A tyrosine at the end of a helix, neighbored by a methionine and a valine, marks the site on this target, the transposase IS111A/IS1328/IS1533 N-terminal domain-containing protein of Yersinia enterocolitica. All complexes here are modeled, and all outcomes are predicted from them, not measured.

Target: MKVSTLGIDLAKNVFQLHGVGCNGQTVLKKKLTRDKFLPFLMQLEPCLIGMEACASSHHFARVLRQYGHEVKLIPPQYVKPYVKR

Starting nanobody: EVQLVESGGGVVQPGGSLRLSCAASGFTVSNAVLYWYRQAAGIERELIASIGAEGFLIYADSVKGRFTISRDNSENTMYLQMNSLRAEDTGLYYCVKRGSPKDRRSDDDRFQHWGQGTLVTVSS

Here is the predicted structure of the unmutated complex.
């Protein structure tokens, strides 16, 4: 299933992913550890990724952009409920 | 045109080593995002190693510490060094190139280029 937009909630060692398709339907929900997070995203077709802006998210954004993803770092007050803890 | 040709597969005993090669043409390995996948009988293809354009490395947990991905820019070739091989490492090993972000289109086939695969058999 093709993901158009992916929301990622970053916790210390756990990543919550919520992906929607082009018509807004949920096509992906995953909870991944750090070790599985990047390998998963590196296999995913390029899409729009939203993450809460914080110290660690800048590192991930840099890596994900190398793999073609369009990454937006969003202030916490604007983060939609794409992902829940 | 992008071409990927794997070689180096064969039959080896448990605990042995093999080095797989992926000769590339139509692009420069130094600038590419490259993968090794494997497919065992009756199982979906599994990503086992990745090297990013700037050299960022990822390994599957099942091969971490035993396998090493690398590339030789002068020979335009990617390698997979496989040590301490186990029976569960048996499968068809594919070299894969990720498509460029600039080539993003509705045609998803243009985002990955696959080699034909090289067979690795680890028999006890």
């Amino acid at each position: 299933m093709k993901v158009s937009t992916l929301g990622i909630d970053l916790a210390k060692n756990v990543f919550q992913l919520h992906g929607v398709g082009c018509n807004g339907q949920t096509v992906l929900k995953k909870k991944l550890t750090r070790d599985k997070f990047l390998p998963f995203l590196m296999q995913l077709e390029p899409c729009l990724i939203g993450m809460e802006a914080c110290a660690s998210s800048h590192h991930f954004a840099r890596v994900l952009r190398q793999y073609g993803h369009e990454v937006k770092l969003i202030p916490p007050q604007y983060v939609k409920p794409y992902v829940k803890r | 045109e992008v071409q990927l040709v794997e070689s180096g597969g064969g039959v080896v005993q448990p605990g042995g080593s093999l080095r797989l090669s992926c000769a590339a043409s139509g692009f420069t390995v130094s600038n590419a995002v490259l993968y090794w996948y494997r497919q065992a009988a009756g199982i979906e293809r599994e990503l086992i190693a990745s090297i990013g354009a700037e050299g960022f490395l990822i390994y599957a947990d099942s091969v971490k510490g035993r396998f090493t991905i690398s590339r030789d820019n002068s020979e335009n070739t990617m390698y997979l060094q496989m040590n301490s091989l186990r029976a569960e490492d048996t499968g068809l090993y594919y070299c894969v190139k990720r498509g460029s972000p600039k080539d993003r289109r509705s045609d998803d086939d243009r985002f990955q280029h696959w080699g034909q695969g090289t067979l690795v058999t680890v028999s006890s």

Numbering is sequential along each chain, not by antibody convention, and residues are the binder's unless marked as the target's. Initially, V33, S50 and R98 meet that tyrosine, target Y67. F56 and I58 cover a hydrophobic patch around target M42, while framework Y37 and L47 contact target Q43.

Q: E54 in CDR2 rests against target Q66, and R104 in CDR3 has no steady contact. Does E54D/R104F make the binder less effective?

A: Yes, it is predicted to be less effective, and the starting design stays. No reliable pose emerges. The shorter aspartate may fit target Q66 less well, but either mutation could be responsible.

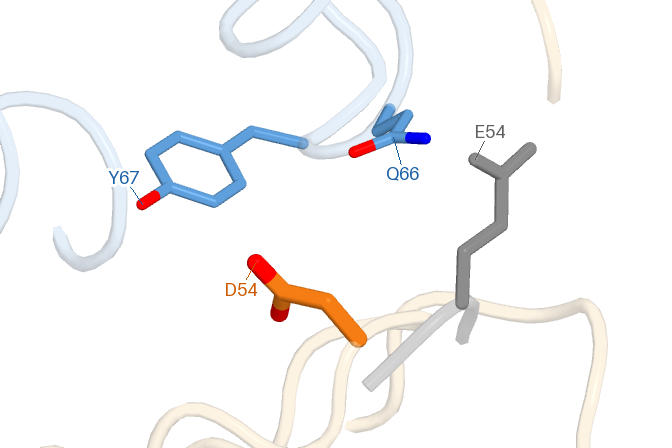
E54D near target Q66 and Y67, with the old side chain gray, the new one orange and target residues blue. Throughout, dashed lines are the polar contacts of just the one model drawn; a bond that most other predictions lack is treated as absent in the text.

Q: A53 in CDR2 only grazes target Q66. Say we introduce A53S: gain, loss, or no real change in binding?

A: A predicted gain, making this the best design so far. Serine hydrogen-bonds to the backbone of target Q66, and the E54 backbone also bonds to that residue. The small added hydroxyl probably helps anchor the loop.

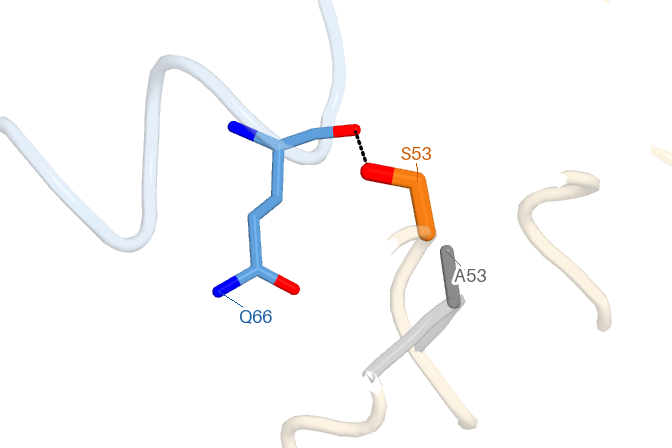
A53S beside target Q66.

Q: The G52 backbone hydrogen-bonds to target Y67, and F111 in CDR3 lies against target E45. Which binds more tightly, G52M/F111H or the best design so far?

A: The best design so far, by a wide predicted margin. The variant cannot be placed with confidence. Methionine may crowd the close approach that glycine allows, though histidine could also contribute.

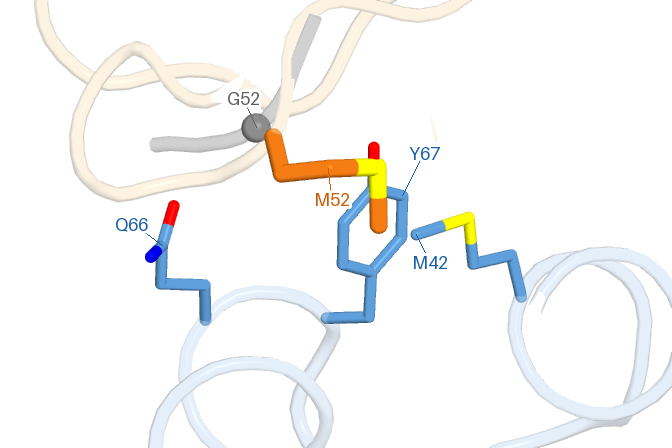
G52M overlaid on the earlier pose, with target M42, Q66 and Y67.

Q: S50 in CDR2 touches and hydrogen-bonds to target Y67, while E54 engages target Q66. Is S50T/E54D a weaker or stronger partner?

A: Much weaker, the prediction suggests, with no dependable pose. Threonine keeps the hydroxyl, but its methyl may not fit beside the tyrosine. E54D has now appeared in two losses and is also suspect.

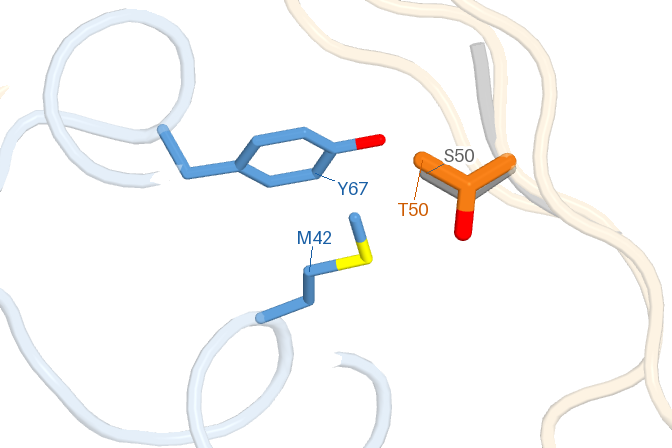
S50T overlaid on the earlier pose, with target M42 and Y67.

Q: F56 covers target L38, M42 and V63, and R98 in CDR3 hydrogen-bonds to the backbone of target M42, L44 and Y67. Is F56E/R98V stronger than the best design so far?

A: No, it is computed to be far weaker, and its placement is uncertain. Glutamate would put charge on a hydrophobic patch, and valine's side chain cannot donate hydrogen bonds, so both plausibly hurt.

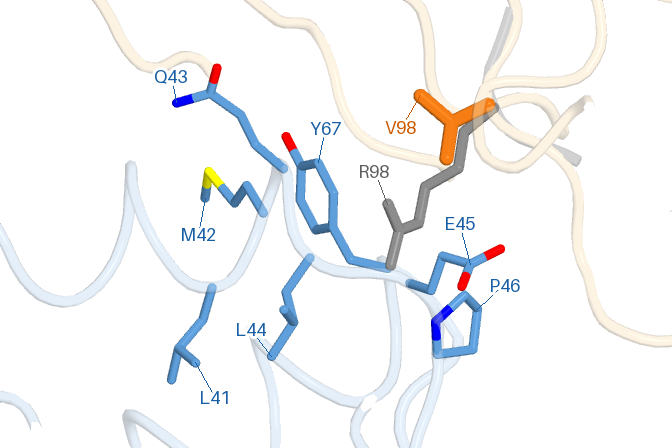
R98V overlaid on the earlier pose, with target M42, L44 and Y67.

Q: With F56 on that patch and R98 holding the target backbone, does F56Y/R98V render the binder less effective?

A: Yes, predicted binding falls. V98 merely brushes target P46, while Y56 lies against target H59, V63 and Y67, and CDR2 gains hydrogen bonds to target Q66. These apparently fail to replace the arginine's bonds. The milder loss than with F56E/R98V suggests that position 56 prefers a ring to a carboxylate.

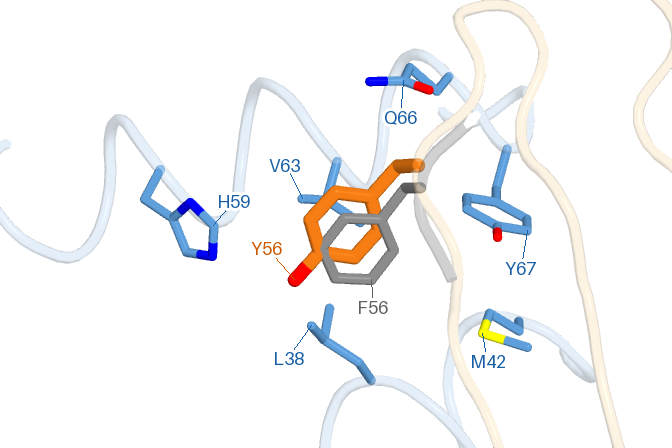
F56Y among target H59, V63, Q66 and Y67.

Q: E54 contacts target Q66, and R98 leans on target P46 and Y67 besides bonding to the backbone. Say we introduce E54L/R98P: gain, loss, or no real change?

A: A large predicted loss, with no trustworthy complex. Proline cannot supply arginine's hydrogen bonds and may distort the base of CDR3. The leucine's share is unknown.

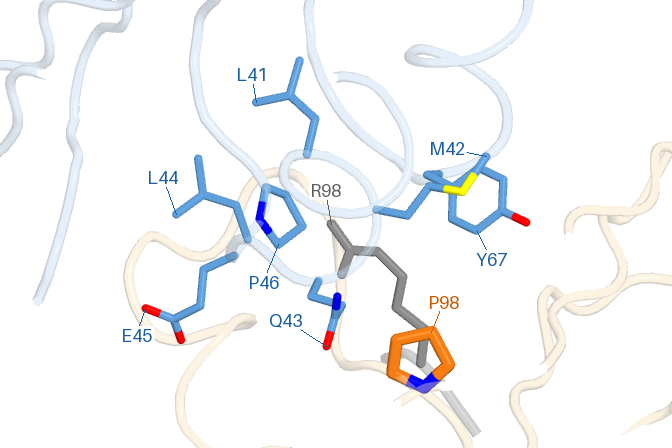
R98P overlaid on the earlier pose, with target M42, P46 and Y67.

Q: G52 bonds through its backbone to target Y67, and F111 touches target E45. Which binds more tightly, G52Q/F111R or the best design so far?

A: The best design so far is expected to bind much more tightly. The variant finds no convincing pose, although arginine could in principle pair with target E45. Limited room at 52 would explain both glycine replacements, but both variants also lose F111.

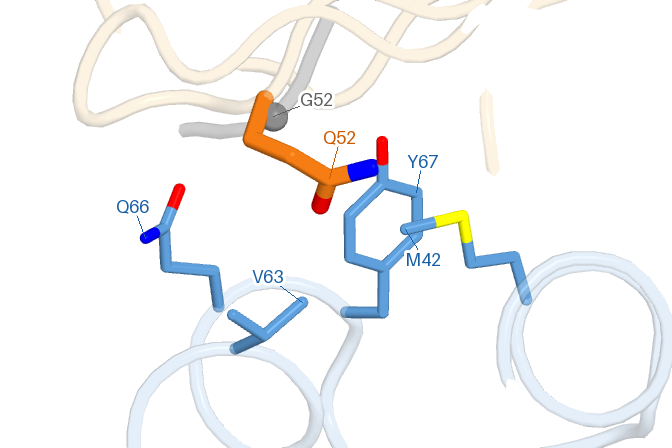
G52Q overlaid on the earlier pose, with target V63, Q66 and Y67.

Q: S53 bonds to the backbone of target Q66, and F56 covers the hydrophobic patch. Is S53V/F56N a weaker or stronger partner?

A: Far weaker, by prediction, and its contacts cannot be read reliably. Valine lacks the hydroxyl and asparagine lacks the broad nonpolar face, so CDR2 probably loses both kinds of hold.

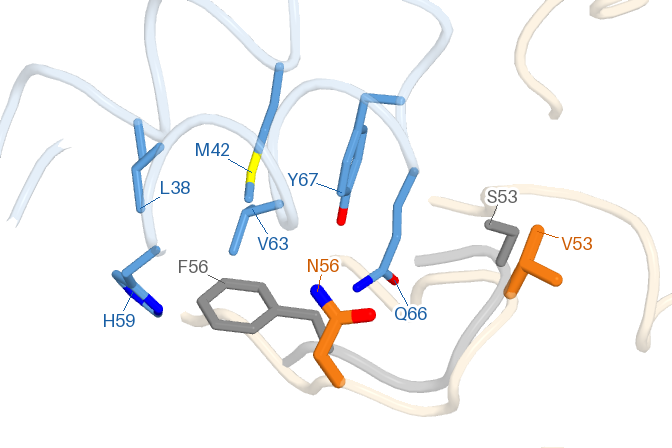
S53V/F56N overlaid on the earlier pose, with target M42, V63 and Q66.

Q: F56 touches target L38, M42 and V63, while Q112 in CDR3 has no lasting contact. Is F56Y/Q112L stronger than the best design so far?

A: Yes, it is modeled as stronger, and both mutations carry forward. Y56 keeps the packing and adds a hydrogen bond from its backbone to target Q66, while L112 makes no steady contact. Tyrosine seems the likelier contributor, but it is not tested alone.

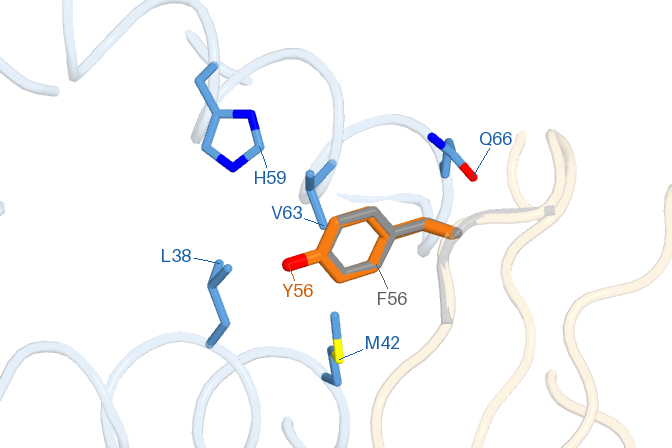
F56Y with target L38, M42, V63 and Q66.

Q: R98 bonds to the target backbone, whereas S106 in CDR3 has no regular partner on the target. Does R98L/S106R make the binder less effective?

A: Yes, less effective in the prediction. The pose shifts, L98 retains only packing against target P46, and R106 stays unengaged. A hydrophobic side chain seems a poor substitute for a guanidinium group that can satisfy backbone carbonyls.

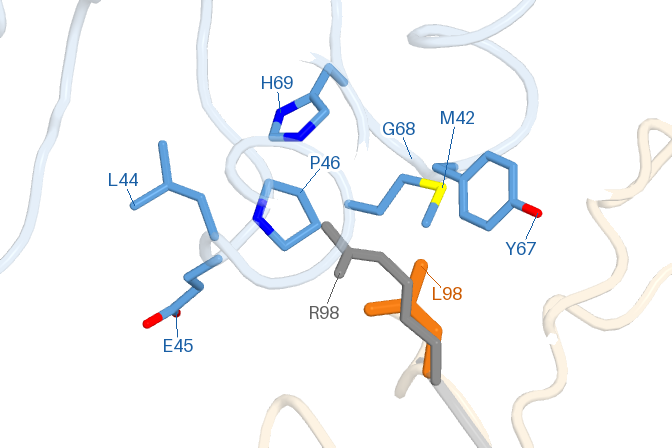
R98L near target M42, L44, P46 and Y67.

Q: Say we introduce S106R alone, replacing that unengaged serine. Gain, loss, or no real change?

A: A computed gain, and S106R is kept. R106 has no steady target contact either, so the contacts do not explain the improvement. The comparison does assign the previous loss to R98L.

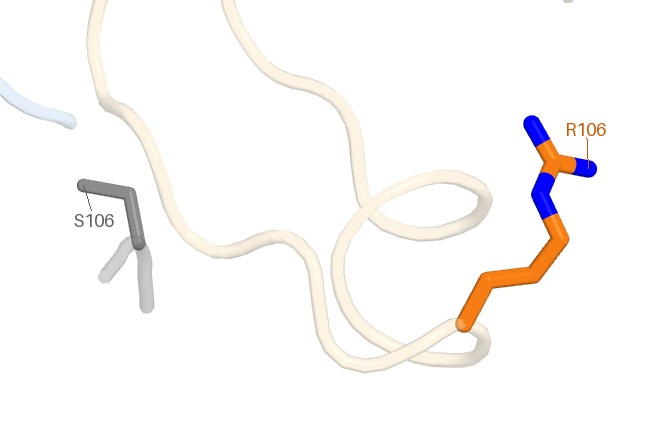
S106R with the old binder overlaid on the new pose and no target residue close enough to draw.

Q: Y56 covers target L38, M42, H59 and V63, and R98 retains its bonds to the target backbone. Which binds more tightly, Y56E/R98Y or the best design so far?

A: The best design so far, and the predicted gap is large. No clear pose emerges. Glutamate probably suits the patch poorly again, and a rigid tyrosine is unlikely to reproduce arginine's spread of donors.

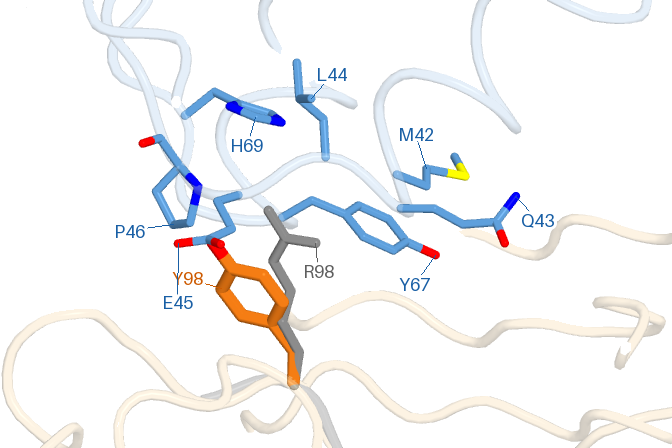
R98Y overlaid on the earlier pose, with target M42, L44 and Y67.

Q: I58 in CDR2 sits against target P39 and M42, and D107 in CDR3 makes no consistent contact. Is I58F/D107S a weaker or stronger partner?

A: Stronger, according to the prediction, so both mutations stay. F58 touches the same residues, and S107 remains unengaged. A flat ring may cover proline and methionine more fully, though removing the aspartate's charge could also matter.

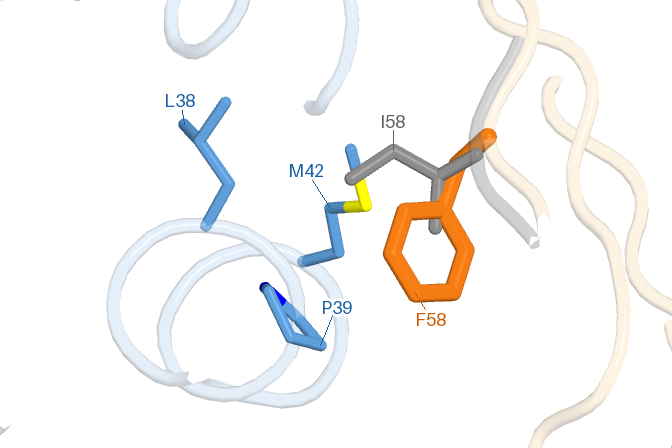
I58F beside target L38, P39 and M42.

Q: Y56 now rests on target M42 and V63, and F58 on target P39 and M42. Is Y56Q/F58H stronger than the best design so far?

A: No, it is predicted to be much weaker and has no credible pose. Both replacements are more polar, which likely undermines the hydrophobic cover around target M42.

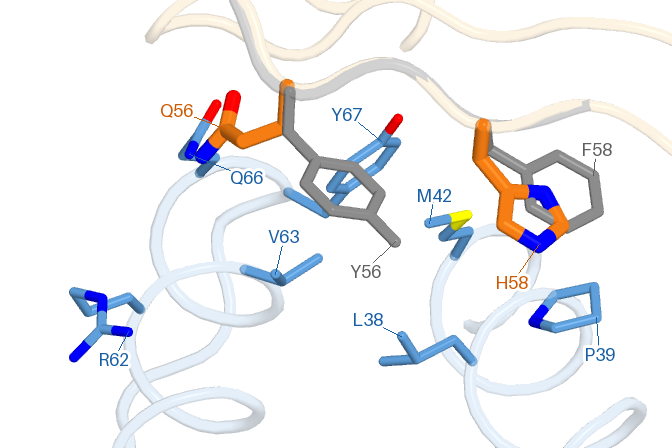
Y56Q/F58H overlaid on the earlier pose, with target P39, M42 and V63.

Q: S50 nestles against target Y67 and hydrogen-bonds to it. Does S50Y render the binder less effective?

A: Yes, far less effective as modeled, with no settled placement. This mutation stands alone, so the loss belongs to it. The bulky ring probably competes for the space that target Y67 occupies.

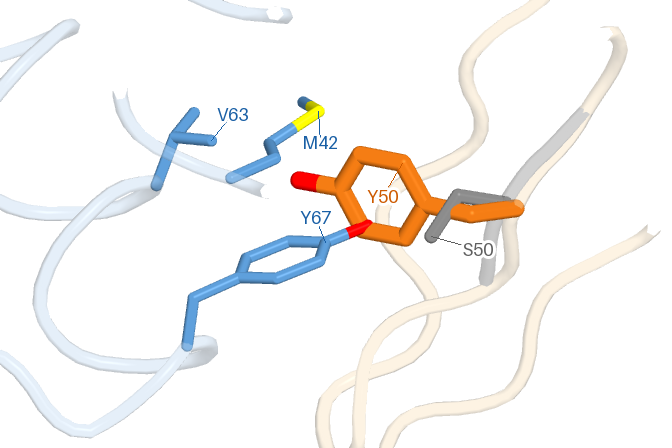
S50Y overlaid on the earlier pose, with target M42, V63 and Y67.

Q: The G55 backbone hydrogen-bonds to target Q66, and F58 covers target P39 and M42. Say we introduce G55Y/F58L: gain, loss, or no real change?

A: A large computed loss, leaving the pose unresolved. The CDR2 turn may need glycine's backbone freedom, and leucine may cover less than phenylalanine, but their effects cannot be separated.

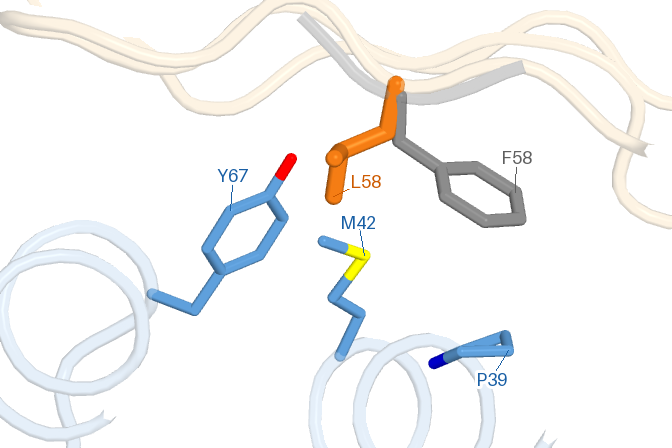
F58L overlaid on the earlier pose, with target P39, M42 and Y67.

The best design overall is A53S/F56Y/I58F/S106R/D107S/Q112L. It is predicted to bind far better than the start, with a confidently modeled interface.

Final sequence: EVQLVESGGGVVQPGGSLRLSCAASGFTVSNAVLYWYRQAAGIERELIASIGSEGYLFYADSVKGRFTISRDNSENTMYLQMNSLRAEDTGLYYCVKRGSPKDRRRSDDRFLHWGQGTLVTVSS

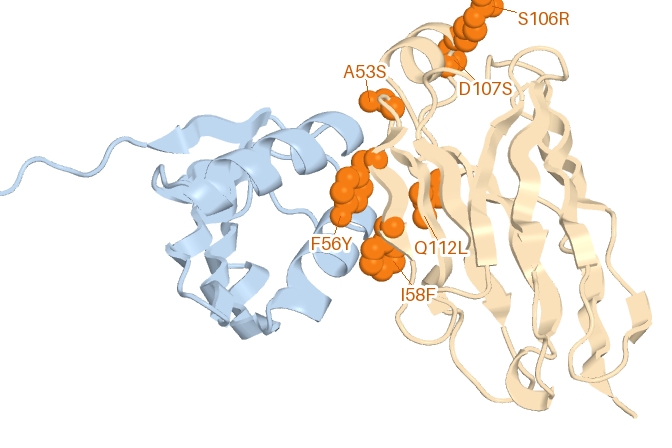
The final complex, with the target pale blue, the binder pale orange and side chains that differ from the start as orange spheres.

For this target, the predictions favor arginine at binder position 98, donating hydrogen bonds to the backbone of target M42, L44 and Y67. They favor tyrosine at 56 and phenylalanine at 58 over target P39, M42 and V63, and small hydroxyl-bearing serines at 50 and 53 for target Y67 and Q66. Arginine at 106 helps for reasons the contacts leave open. V33, Y35, Y37 and L47 also carry the interface, though they are never varied.

The predictions argue against bulk at 50, charged or small polar side chains at 56, and replacing R98. On the less direct evidence of paired mutations, they also favor keeping G52, E54 and G55 in CDR2, and F111 against target Q43 through P46.